A tryptophan, the bulkiest of the amino acids, sat in a loop at the site where this nanobody was modelled against its target, a bacterial NodB homology domain-containing protein. Every structure and outcome here was computed, and none was tested at the bench.

The target sequence: MATVVVSVDCAAANQGQCYTPELVRVAEEFHVPMTWLITVSASDPMSNIMLYHREYLHRIPSWHEIGLRVHFQSNGNYITEERERAMLIQEGKDLLKQCHVKPTAFRAADYALQASDLRYLEDIGIMVDGTPAPGVVVEGKVDWSNAPVQPYHPAYDDLKAQGNARLLLVPLATHEGQAAYLDMEWDFLQTIMERYLQQSSVISIAAHDWANGVANWRRCVQFLRGRGCRFVTLSQLASEWGG

The starting nanobody: QVQLQESGGGLVQAGGSLRLSCAASGNVSSIKGVGWYRQAPGKERELVASILRNFIPKYADSVKGRFTISRDNAKNTVYLQMNSLKPEDTAVYYCAAITTLPDSPGYKWEDYVDYWGQGTQVTVSS

The two are predicted to dock like this:
């Protein structure tokens, strides 16, 4: 029996096909909450706040969570400078505030969280981050080798070490260098879930709102509920975490 | 470096089937996805099927239900099973490999392609 978080990377509002309504329908059928991490950045050409208002804010039930996602990349260039990264996070927060959303959950796209982000995220009210993916390496950006596999408070100078940061990191479930996504092949996703059920109290699974993971979302809820698992949002997990 | 070798093309009657193979050699562990493109004379190259490592395959609308992409990791080979072939499917078919997973929706697969195969001709007769 584990606590499960399913979070959606939301970046499809301007793509003509967004799976938010179908993912919501499954969640409501089984009465499970999701965390919706909206990518809102003026530097991301996929960002469109007016479409996000229509595609997410009116469609996501109020008892689900809406959080912030930032893509630290522009025209193929990964952004490493601390002030520039902080500006992107602030822009995303401010755009969500215009939609009356005060996010407490965050994810960096491409697993690309930096230690320098921690204090800034805390300063703007983020309490939980869903970025880590143990064993995932993105060349030139991030190396999650040997990262903790269960929720932890990191050190301010080492994302992979336990320390005294207020921010809780909630790692995605991983296997063979890949994080769990609902739009993966079912057998691979099932393998990840089975491994985590044997060894872990928390299972964090992601979805892409631009890719059809709807059938697997249904299978995932049925599979995990049948094993006595409880579904929560990222911020609910953080409020309950007693590490 | 990665080398891609297509095989399995040929002449087939409408309604028939072919299976294309894309065998990868060299630094195959760097491959994160494989796609099949086709190009008919006088037309632009179009992506017809793609598979990212451990993700559900994707298909162009024109081939959904007729074509199936699959992989055999032991042989480092990706297949395109083409059923119910139509004369409109006549083209040179290319396999393409990417080594970086796309990190946002709306990306163009061709902007990420690192390696192309040489192509194999598929001709579907009436």
């Amino acid at each position: 029996m584990a606590t499960v978080v399913v979070s959606v990377d939301c970046a499809a509002a301007n793509q003509g096909q967004c799976y938010t309504p179908e993912l919501v329908r499954v969640a409501e059928e089984f009465h499970v909450p999701m965390t919706w991490l909206i990518t809102v950045s003026a530097s991301d050409p996929m960002s469109n706040i007016m479409l996000y208002h229509r595609e997410y804010l009116h469609r996501i039930p109020s008892w689900h969570e809406i959080g912030l996602r930032v893509h630290f990349q522009s025209n193929g260039n990964y952004i490493t400078e601390e002030r520039e990264r902080a500006m992107l996070i602030q822009e995303g927060k401010d755009l969500l505030k215009q939609c009356h959303v005060k996010p407490t959950a965050f994810r960096a796209a491409d697993y690309a969280l930096q230690a320098s982000d921690l204090r800034y995220l805390e300063d703007i009210g983020i309490m939980v981050d869903g970025t880590p993916a143990p064993g995932v390496v993105v060349e030139g950006k991030v190396d999650w080798s040997n990262a903790p596999v269960q929720p932890y408070h990191p050190a301010y100078d080492d994302l992979k070490a336990q320390g005294n940061a207020r921010l809780l990191l909630v790692p995605l479930a991983t296997h063979e260098g890949q994080a769990a996504y609902l739009d993966m092949e079912w057998d691979f996703l099932q393998t990840i879930m089975e491994r985590y059920l044997q060894q872990s109290s928390v299972i964090s699974i992601a979805a892409h709102d631009w890719a059809n993971g709807v059938a697997n979302w249904r299978r995932c809820v049925q599979f995990l509920r049948g094993r006595g698992c409880r579904f929560v949002t990222l911020s609910q997990l953080a409020s309950e975490w007693g590490g | 470096q990665v080398q891609l070798q297509e095989s399995g093309g040929g002449l087939v009657q409408a309604g028939g089937s072919l299976r294309l193979s894309c065998a990868a050699s060299g630094n195959v562990s760097s491959i994160k996805g494989v796609g099949w493109y086709r190009q008919a004379p006088g037309k632009e190259r179009e992506l017809v099927a793609s598979i990212l490592r451990n993700f559900i395959p994707k298909y162009a609308d024109s081939v959904k239900g007729r074509f199936t992409i699959s992989r055999d990791n032991a042989k480092n080979t990706v297949y395109l099973q083409m059923n119910s072939l139509k004369p409109e499917d006549t083209a040179v078919y290319y396999c393409a490999a990417i080594t970086t997973l796309p990190d946002s929706p709306g990306y163009k697969w061709e902007d990420y392609v690192d390696y192309w195969g040489q192509g194999t001709q598929v001709t579907v007769s009436s």

Numbering runs sequentially along each chain, with no antibody scheme. The tryptophan was the target's W210, and along with A11 and Q15 it met P105 in the binder's CDR3. The binder's CDR2 lay against the target's Q178 to F188 stretch, making backbone hydrogen bonds with D183 and E185. Each round applied a few swaps to the current lead, initially the starting nanobody.

Round one made R53->K and S104->D. R53 had leaned on the target's Q178 and held it through a backbone hydrogen bond, while S104 only grazed the target's H71. With both swaps, predicted affinity climbed, and the variant became the current lead. K53 kept the hydrogen bond without the packing, and D104 settled against H71. A carboxylate is a reasonable partner for histidine, which may explain the gain, though neither swap was tested alone.

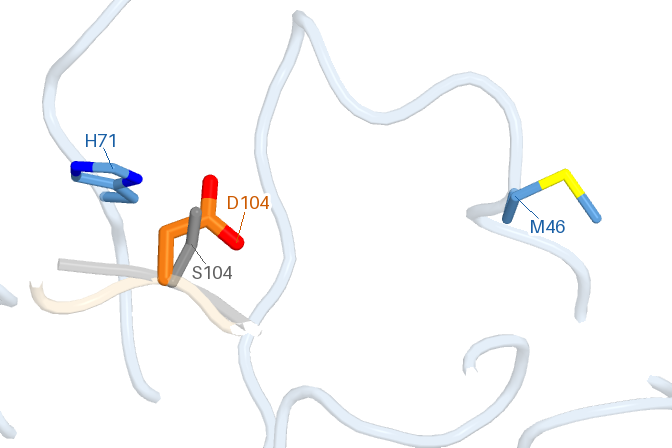
S104->D near the target's M46 and H71, with the old side chain in gray, the new one in orange and target residues in blue. Throughout, dashed lines are the polar contacts of just the one model drawn; the text goes by what most predictions agree on, which may be fewer bonds.

Round two tried K53->R and N54->H. K53 had its backbone bond to the target's Q178. N54 hydrogen-bonded to Q178, rested on it and F188, and paired backbones with E185. The modelled association was weaker than in the current lead. Arginine recovered its packing, and histidine kept everything except the hydrogen bond to Q178. Asparagine's small amide probably had a geometry that the ring could not copy, although the return to arginine may also have cost something.

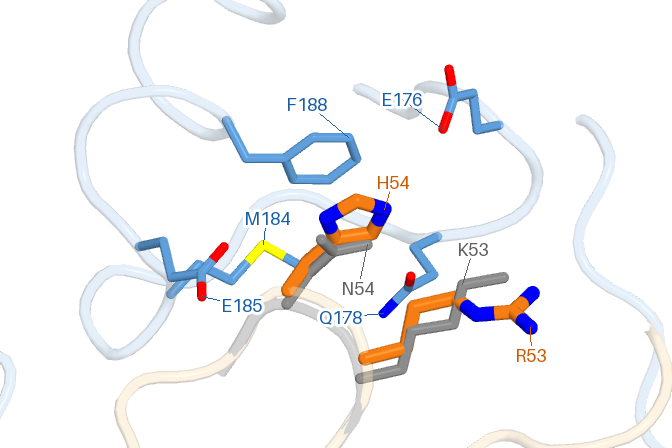
N54->H and K53->R, shown with the target's Q178, E185 and F188.

Round three paired F55->V with G106->S. F55 had nestled among the target's Y181, D183, M184 and H208, whereas G106 just brushed Q15. The predicted grip was far looser than before. Valine reached only D183, serine found no lasting partner, and a new hydrogen bond from the binder's D103 to the target's H208 did not compensate. The likeliest cause was that a short, branched side chain left the ring's pocket largely empty.

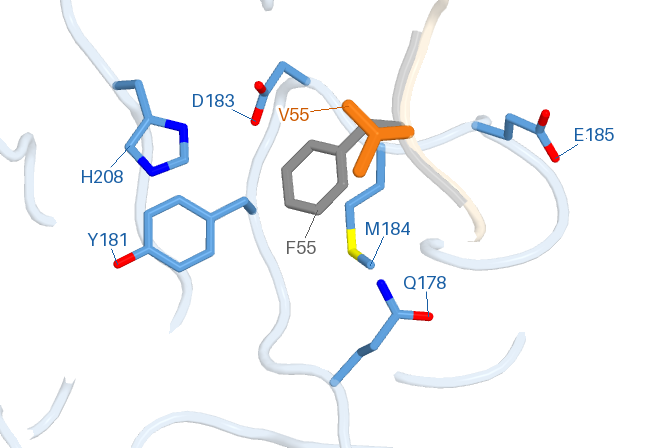
F55->V among the target's Y181, D183, M184 and H208.

Round four brought K58->Q and P105->L. K58 had skimmed the target's W210 and A211, and P105 lay on A11 and W210. Predicted recognition of the target was better, and both swaps entered the current lead. Q58 packed against A211, while L105 had no stable contact. Elsewhere, the binder's K64, L101 and D103 gained contacts with the target's Q17, Q178 and D110 respectively, and F55 came off H208. Removing a rigid proline may have let CDR3 resettle, but the glutamine could equally have been responsible.

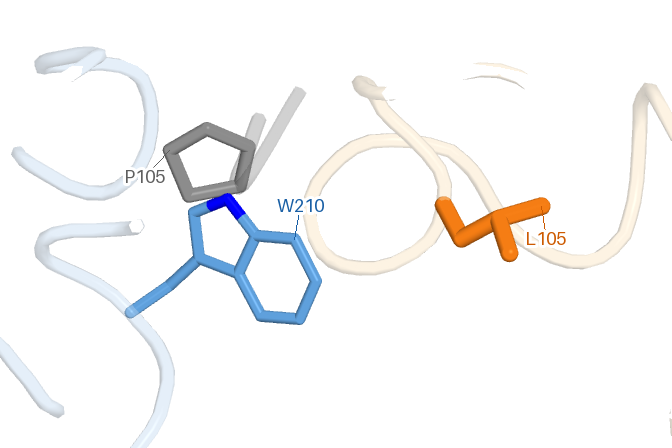
P105->L near the target's W210, with the old binder laid onto the new pose.

Round five tested I56->M and K108->N. I56 paired backbones with the target's D183 and touched D183 and M184, while K108 had no regular partner. The computed verdict on binding was essentially no change, so the current lead stayed. Methionine kept the backbone bond and traded M184 for E185, N108 grazed the target's H71, and the binder's T100 met V138. Position 56 seemed to work mainly through its main chain, which either side chain could supply.

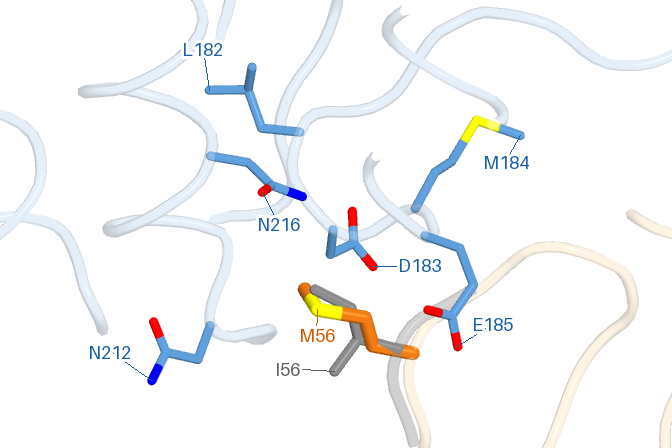
I56->M alongside the target's D183, M184 and E185.

Round six combined I56->M, L105->S and G106->W. I56 still lay on the target's D183 and M184, L105 had no settled contact, and G106 skimmed Q15 and W210. The model expected binding to rise, and this became the current lead. M56 kept its hold on D183, S105 tucked against A11 and W210, and W106 only brushed Q15, Q17 and W210.

New hydrogen bonds involving backbone atoms joined the binder's Q58, Y59 and D103 to the target's N212, Q17 and R69 respectively. In exchange, the binder lost the bond from K64 to Q17, a backbone bond from D103 to D110 and a salt bridge from D104 to R69. Since methionine had brought no evident gain in round five, the CDR3 swaps were the likelier source, perhaps because serine fitted where leucine had not.

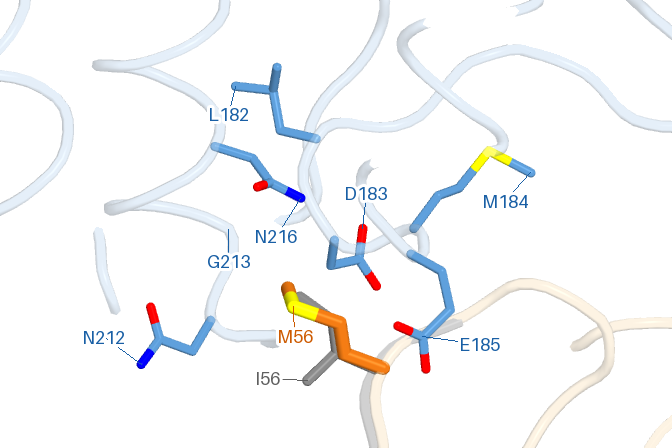
I56->M with the target's D183, M184, E185 and N212 drawn.

Round seven made N54->G and D104->A. N54 had its contacts with the target's Q178, E185 and F188. D104 by now both packed against and hydrogen-bonded to H71, with a backbone bond to W210. Predicted affinity dropped sharply, and the swaps were discarded. Only the backbone bonds survived at either position. The binder's K53 and L101 also let go of Q178, and its Y112 came off the target's D110. The two polar side chains had apparently helped to seat their loops, though their shares could not be separated.

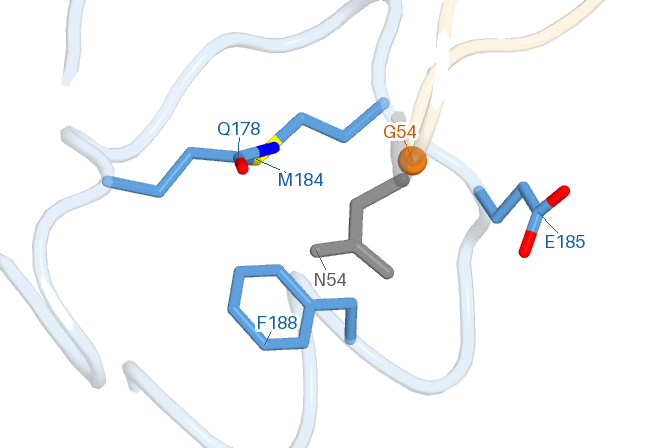
N54->G beside the target's Q178, E185 and F188.

Round eight tried F55->L and Y59->I. F55 had its full pocket of the target's Y181, D183, M184 and H208, and Y59 made a backbone hydrogen bond to Q17. The computed association was much weaker than in the current lead. Leucine touched only M184, and isoleucine lost Q17. The binder's Q58 and D104 also lost their bonds to N212 and W210, and Y107 left Q15. Leucine probably could not span the pocket, and a branched residue at 59 may have disturbed the nearby backbone.

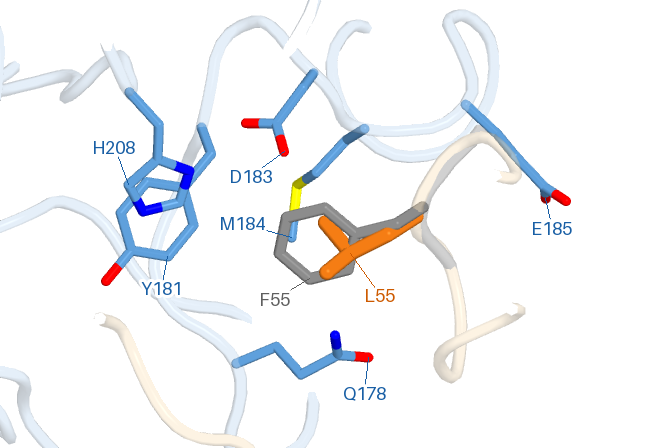
F55->L with the target's Y181, D183, M184 and H208.

Round nine put F55->L with K108->R. F55 occupied the same pocket, while K108, in this lead, hydrogen-bonded to the backbone of the target's S43 and rested on D44. The modelled grip was looser than before, so neither swap was kept. Leucine reached D183 and M184 but again missed Y181 and H208. Arginine formed a salt bridge with D44 and a hydrogen bond to H71, and the binder's W106 packed on W210. The missing ring seemed the common liability, with the milder loss reflecting either these additions or the retention of Y59.

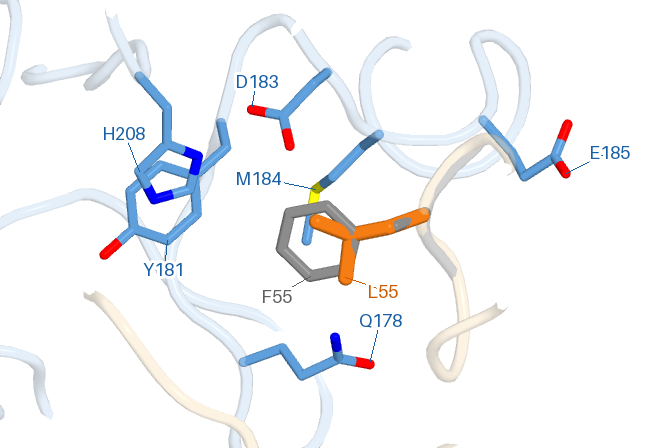
F55->L in the pocket lined by the target's Y181, D183, M184 and H208.

Round ten made N54->Y, T100->V and D111->N in the binder. N54 held the target's Q178, E185 and F188, while T100 and D111 merely skimmed V138 and Q73. Recognition was predicted to be poorer, and the current lead stood. Tyrosine kept the packing and backbone pairing but lacked the hydrogen bond to Q178, and V100 and N111 had no lasting contacts. K53 and L101 again released Q178, although the binder's R71 gained a salt bridge to E185. Histidine, glycine and tyrosine had all forfeited the same bond, pointing to asparagine's amide, albeit always alongside other swaps.

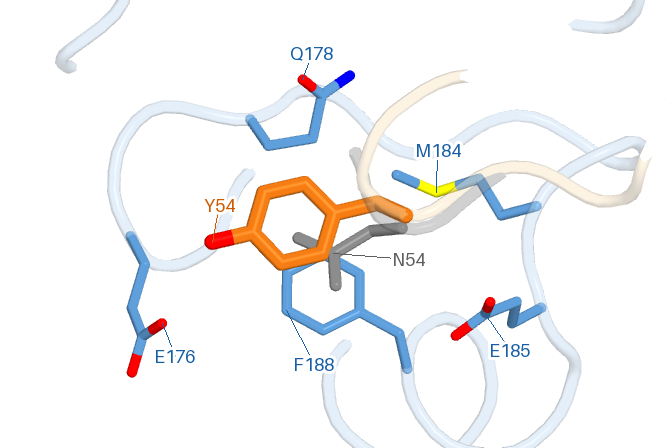
N54->Y near the target's Q178, E185 and F188.

Round eleven tested D104->W and Y112->N. D104 engaged the target's H71 and W210, and Y112 lay against D110 and hydrogen-bonded to it. The predicted result for binding was a loss, so the swaps were dropped. Tryptophan kept just the backbone bond to W210, and asparagine made no stable contact. The binder's Y59 and S105 also lost Q17 and A11, while K64 regained Q17. Like alanine, tryptophan failed to engage H71, suggesting that aspartate's short polar side chain suited it, though losing the tyrosine may have mattered as much.

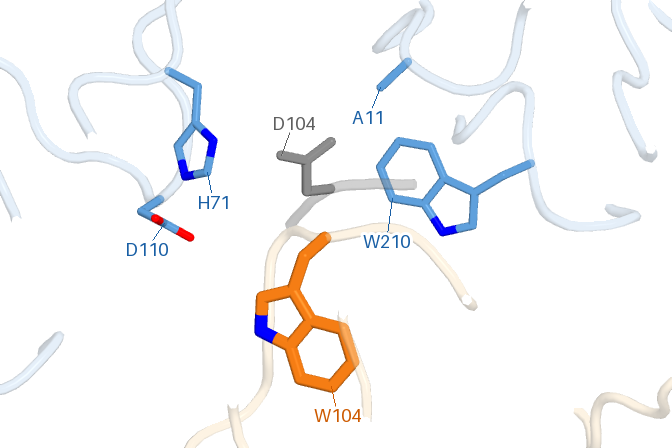
D104->W with the target's A11, H71, D110 and W210.

Round twelve combined D103->S, K108->G and Y112->R. D103 formed a salt bridge with the target's R69 and hydrogen bonds with R69 and D110, despite lying near the like charges of D9 and D110. K108 held S43 and D44, and Y112 held D110. The model expected binding to fall, and the current lead was retained. Serine preserved the hydrogen bonds, the binder's D104 took over the salt bridge, and R112 paired with D110. However, G108 touched nothing consistently, R112 approached the target's positive K141, and D104 now sat near D110. Repulsion may simply have moved, but the contacts did not single out a cause.

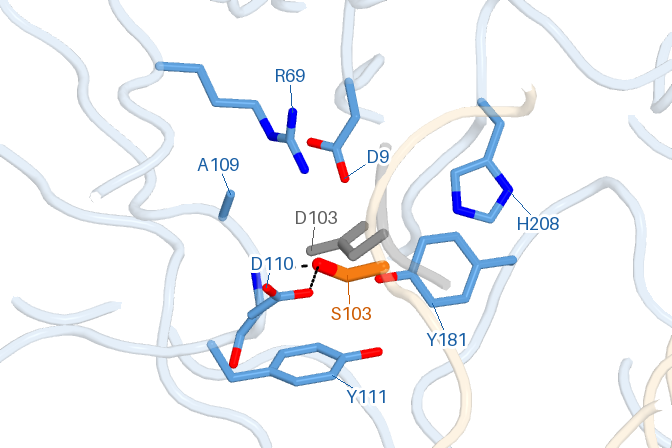
D103->S among the target's D9, R69, D110 and Y111.

Round thirteen tried T100->N and Y107->F. T100 had grazed the target's V138, and Y107 rested on Q15. Predicted affinity was more or less preserved, and the current lead did not change. N100 brushed V138 and E139, and phenylalanine lay on Q15 as tyrosine had. The hydroxyl at 107 therefore looked dispensable, and position 100 peripheral.

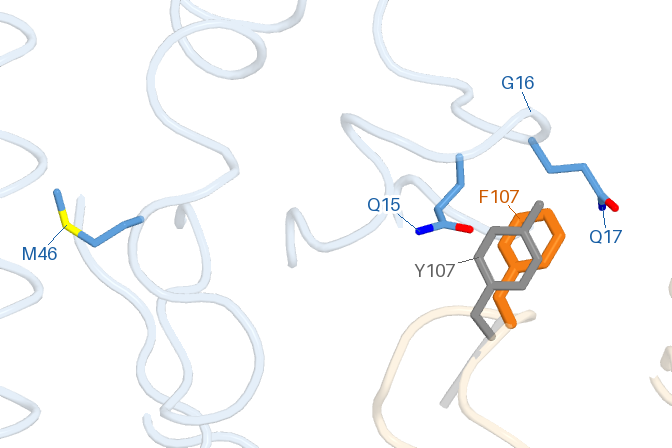
Y107->F beside the target's Q15, G16, Q17 and M46.

Round fourteen made F55->W, D103->G and S105->G. F55 sat in its pocket, D103 held the target's R69 and D110, and S105 touched A11 and W210. The modelled association was far weaker than in the current lead, and the variant was set aside. Tryptophan reached all of phenylalanine's partners, but the glycines made only glancing contacts, and the pose shifted. The binder's Q58 lost A211 and N212, and Y59 lost Q17. Two glycines may have left CDR3 too slack, or the larger ring may have pushed CDR2 out of place.

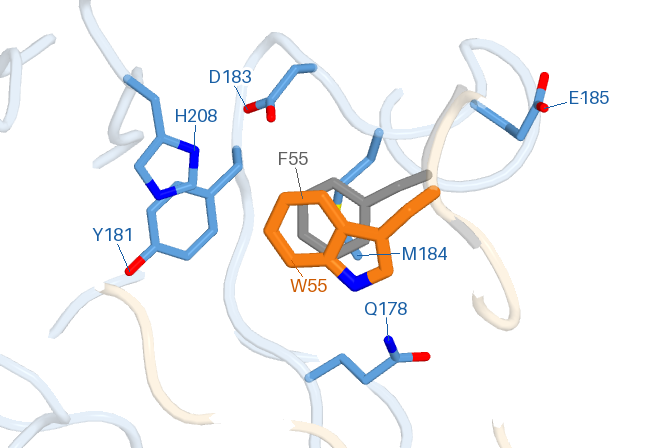
F55->W against the target's Y181, D183, M184 and H208.

The best design overall came from round six, carrying K53, M56, Q58, D104, S105 and W106. It was predicted to bind far better than the starting nanobody, with a confidently modelled interface.

Its sequence: QVQLQESGGGLVQAGGSLRLSCAASGNVSSIKGVGWYRQAPGKERELVASILKNFMPQYADSVKGRFTISRDNAKNTVYLQMNSLKPEDTAVYYCAAITTLPDDSWYKWEDYVDYWGQGTQVTVSS

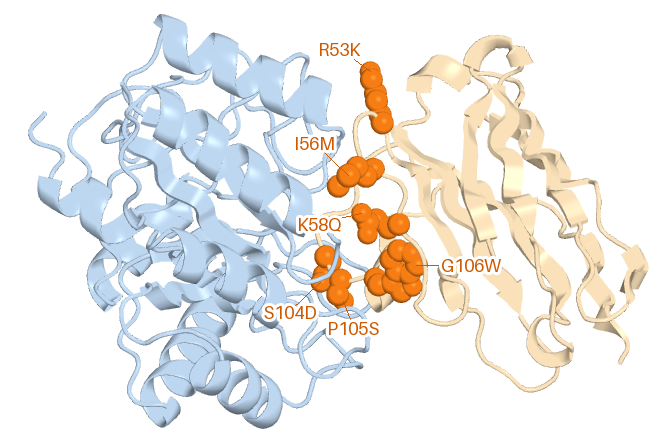
The whole final complex, with the target in pale blue, the binder in pale orange and side chains that differ from the start as orange spheres.

Although every swap came in company, the predictions favored a consistent kind of binder. In CDR2 it had phenylalanine at 55 to fill the target's Y181, D183, M184 and H208 pocket, and asparagine at 54 to hydrogen-bond with Q178. The main chain at 54 and 56 paired with the target's E185 and D183, while Q58 and Y59 reached N212 and Q17. In CDR3 it had aspartates at 103 and 104 facing the target's R69 and H71, a small residue at 105 against A11 and W210, and tyrosine at 112 on D110. Positions 56, 100 and 107 appeared to tolerate modest changes. The predictions went against smaller aliphatic residues at 55, against giving up the polar side chains at 54 and 104, and against variants that put glycine in place of a side chain already engaging the target.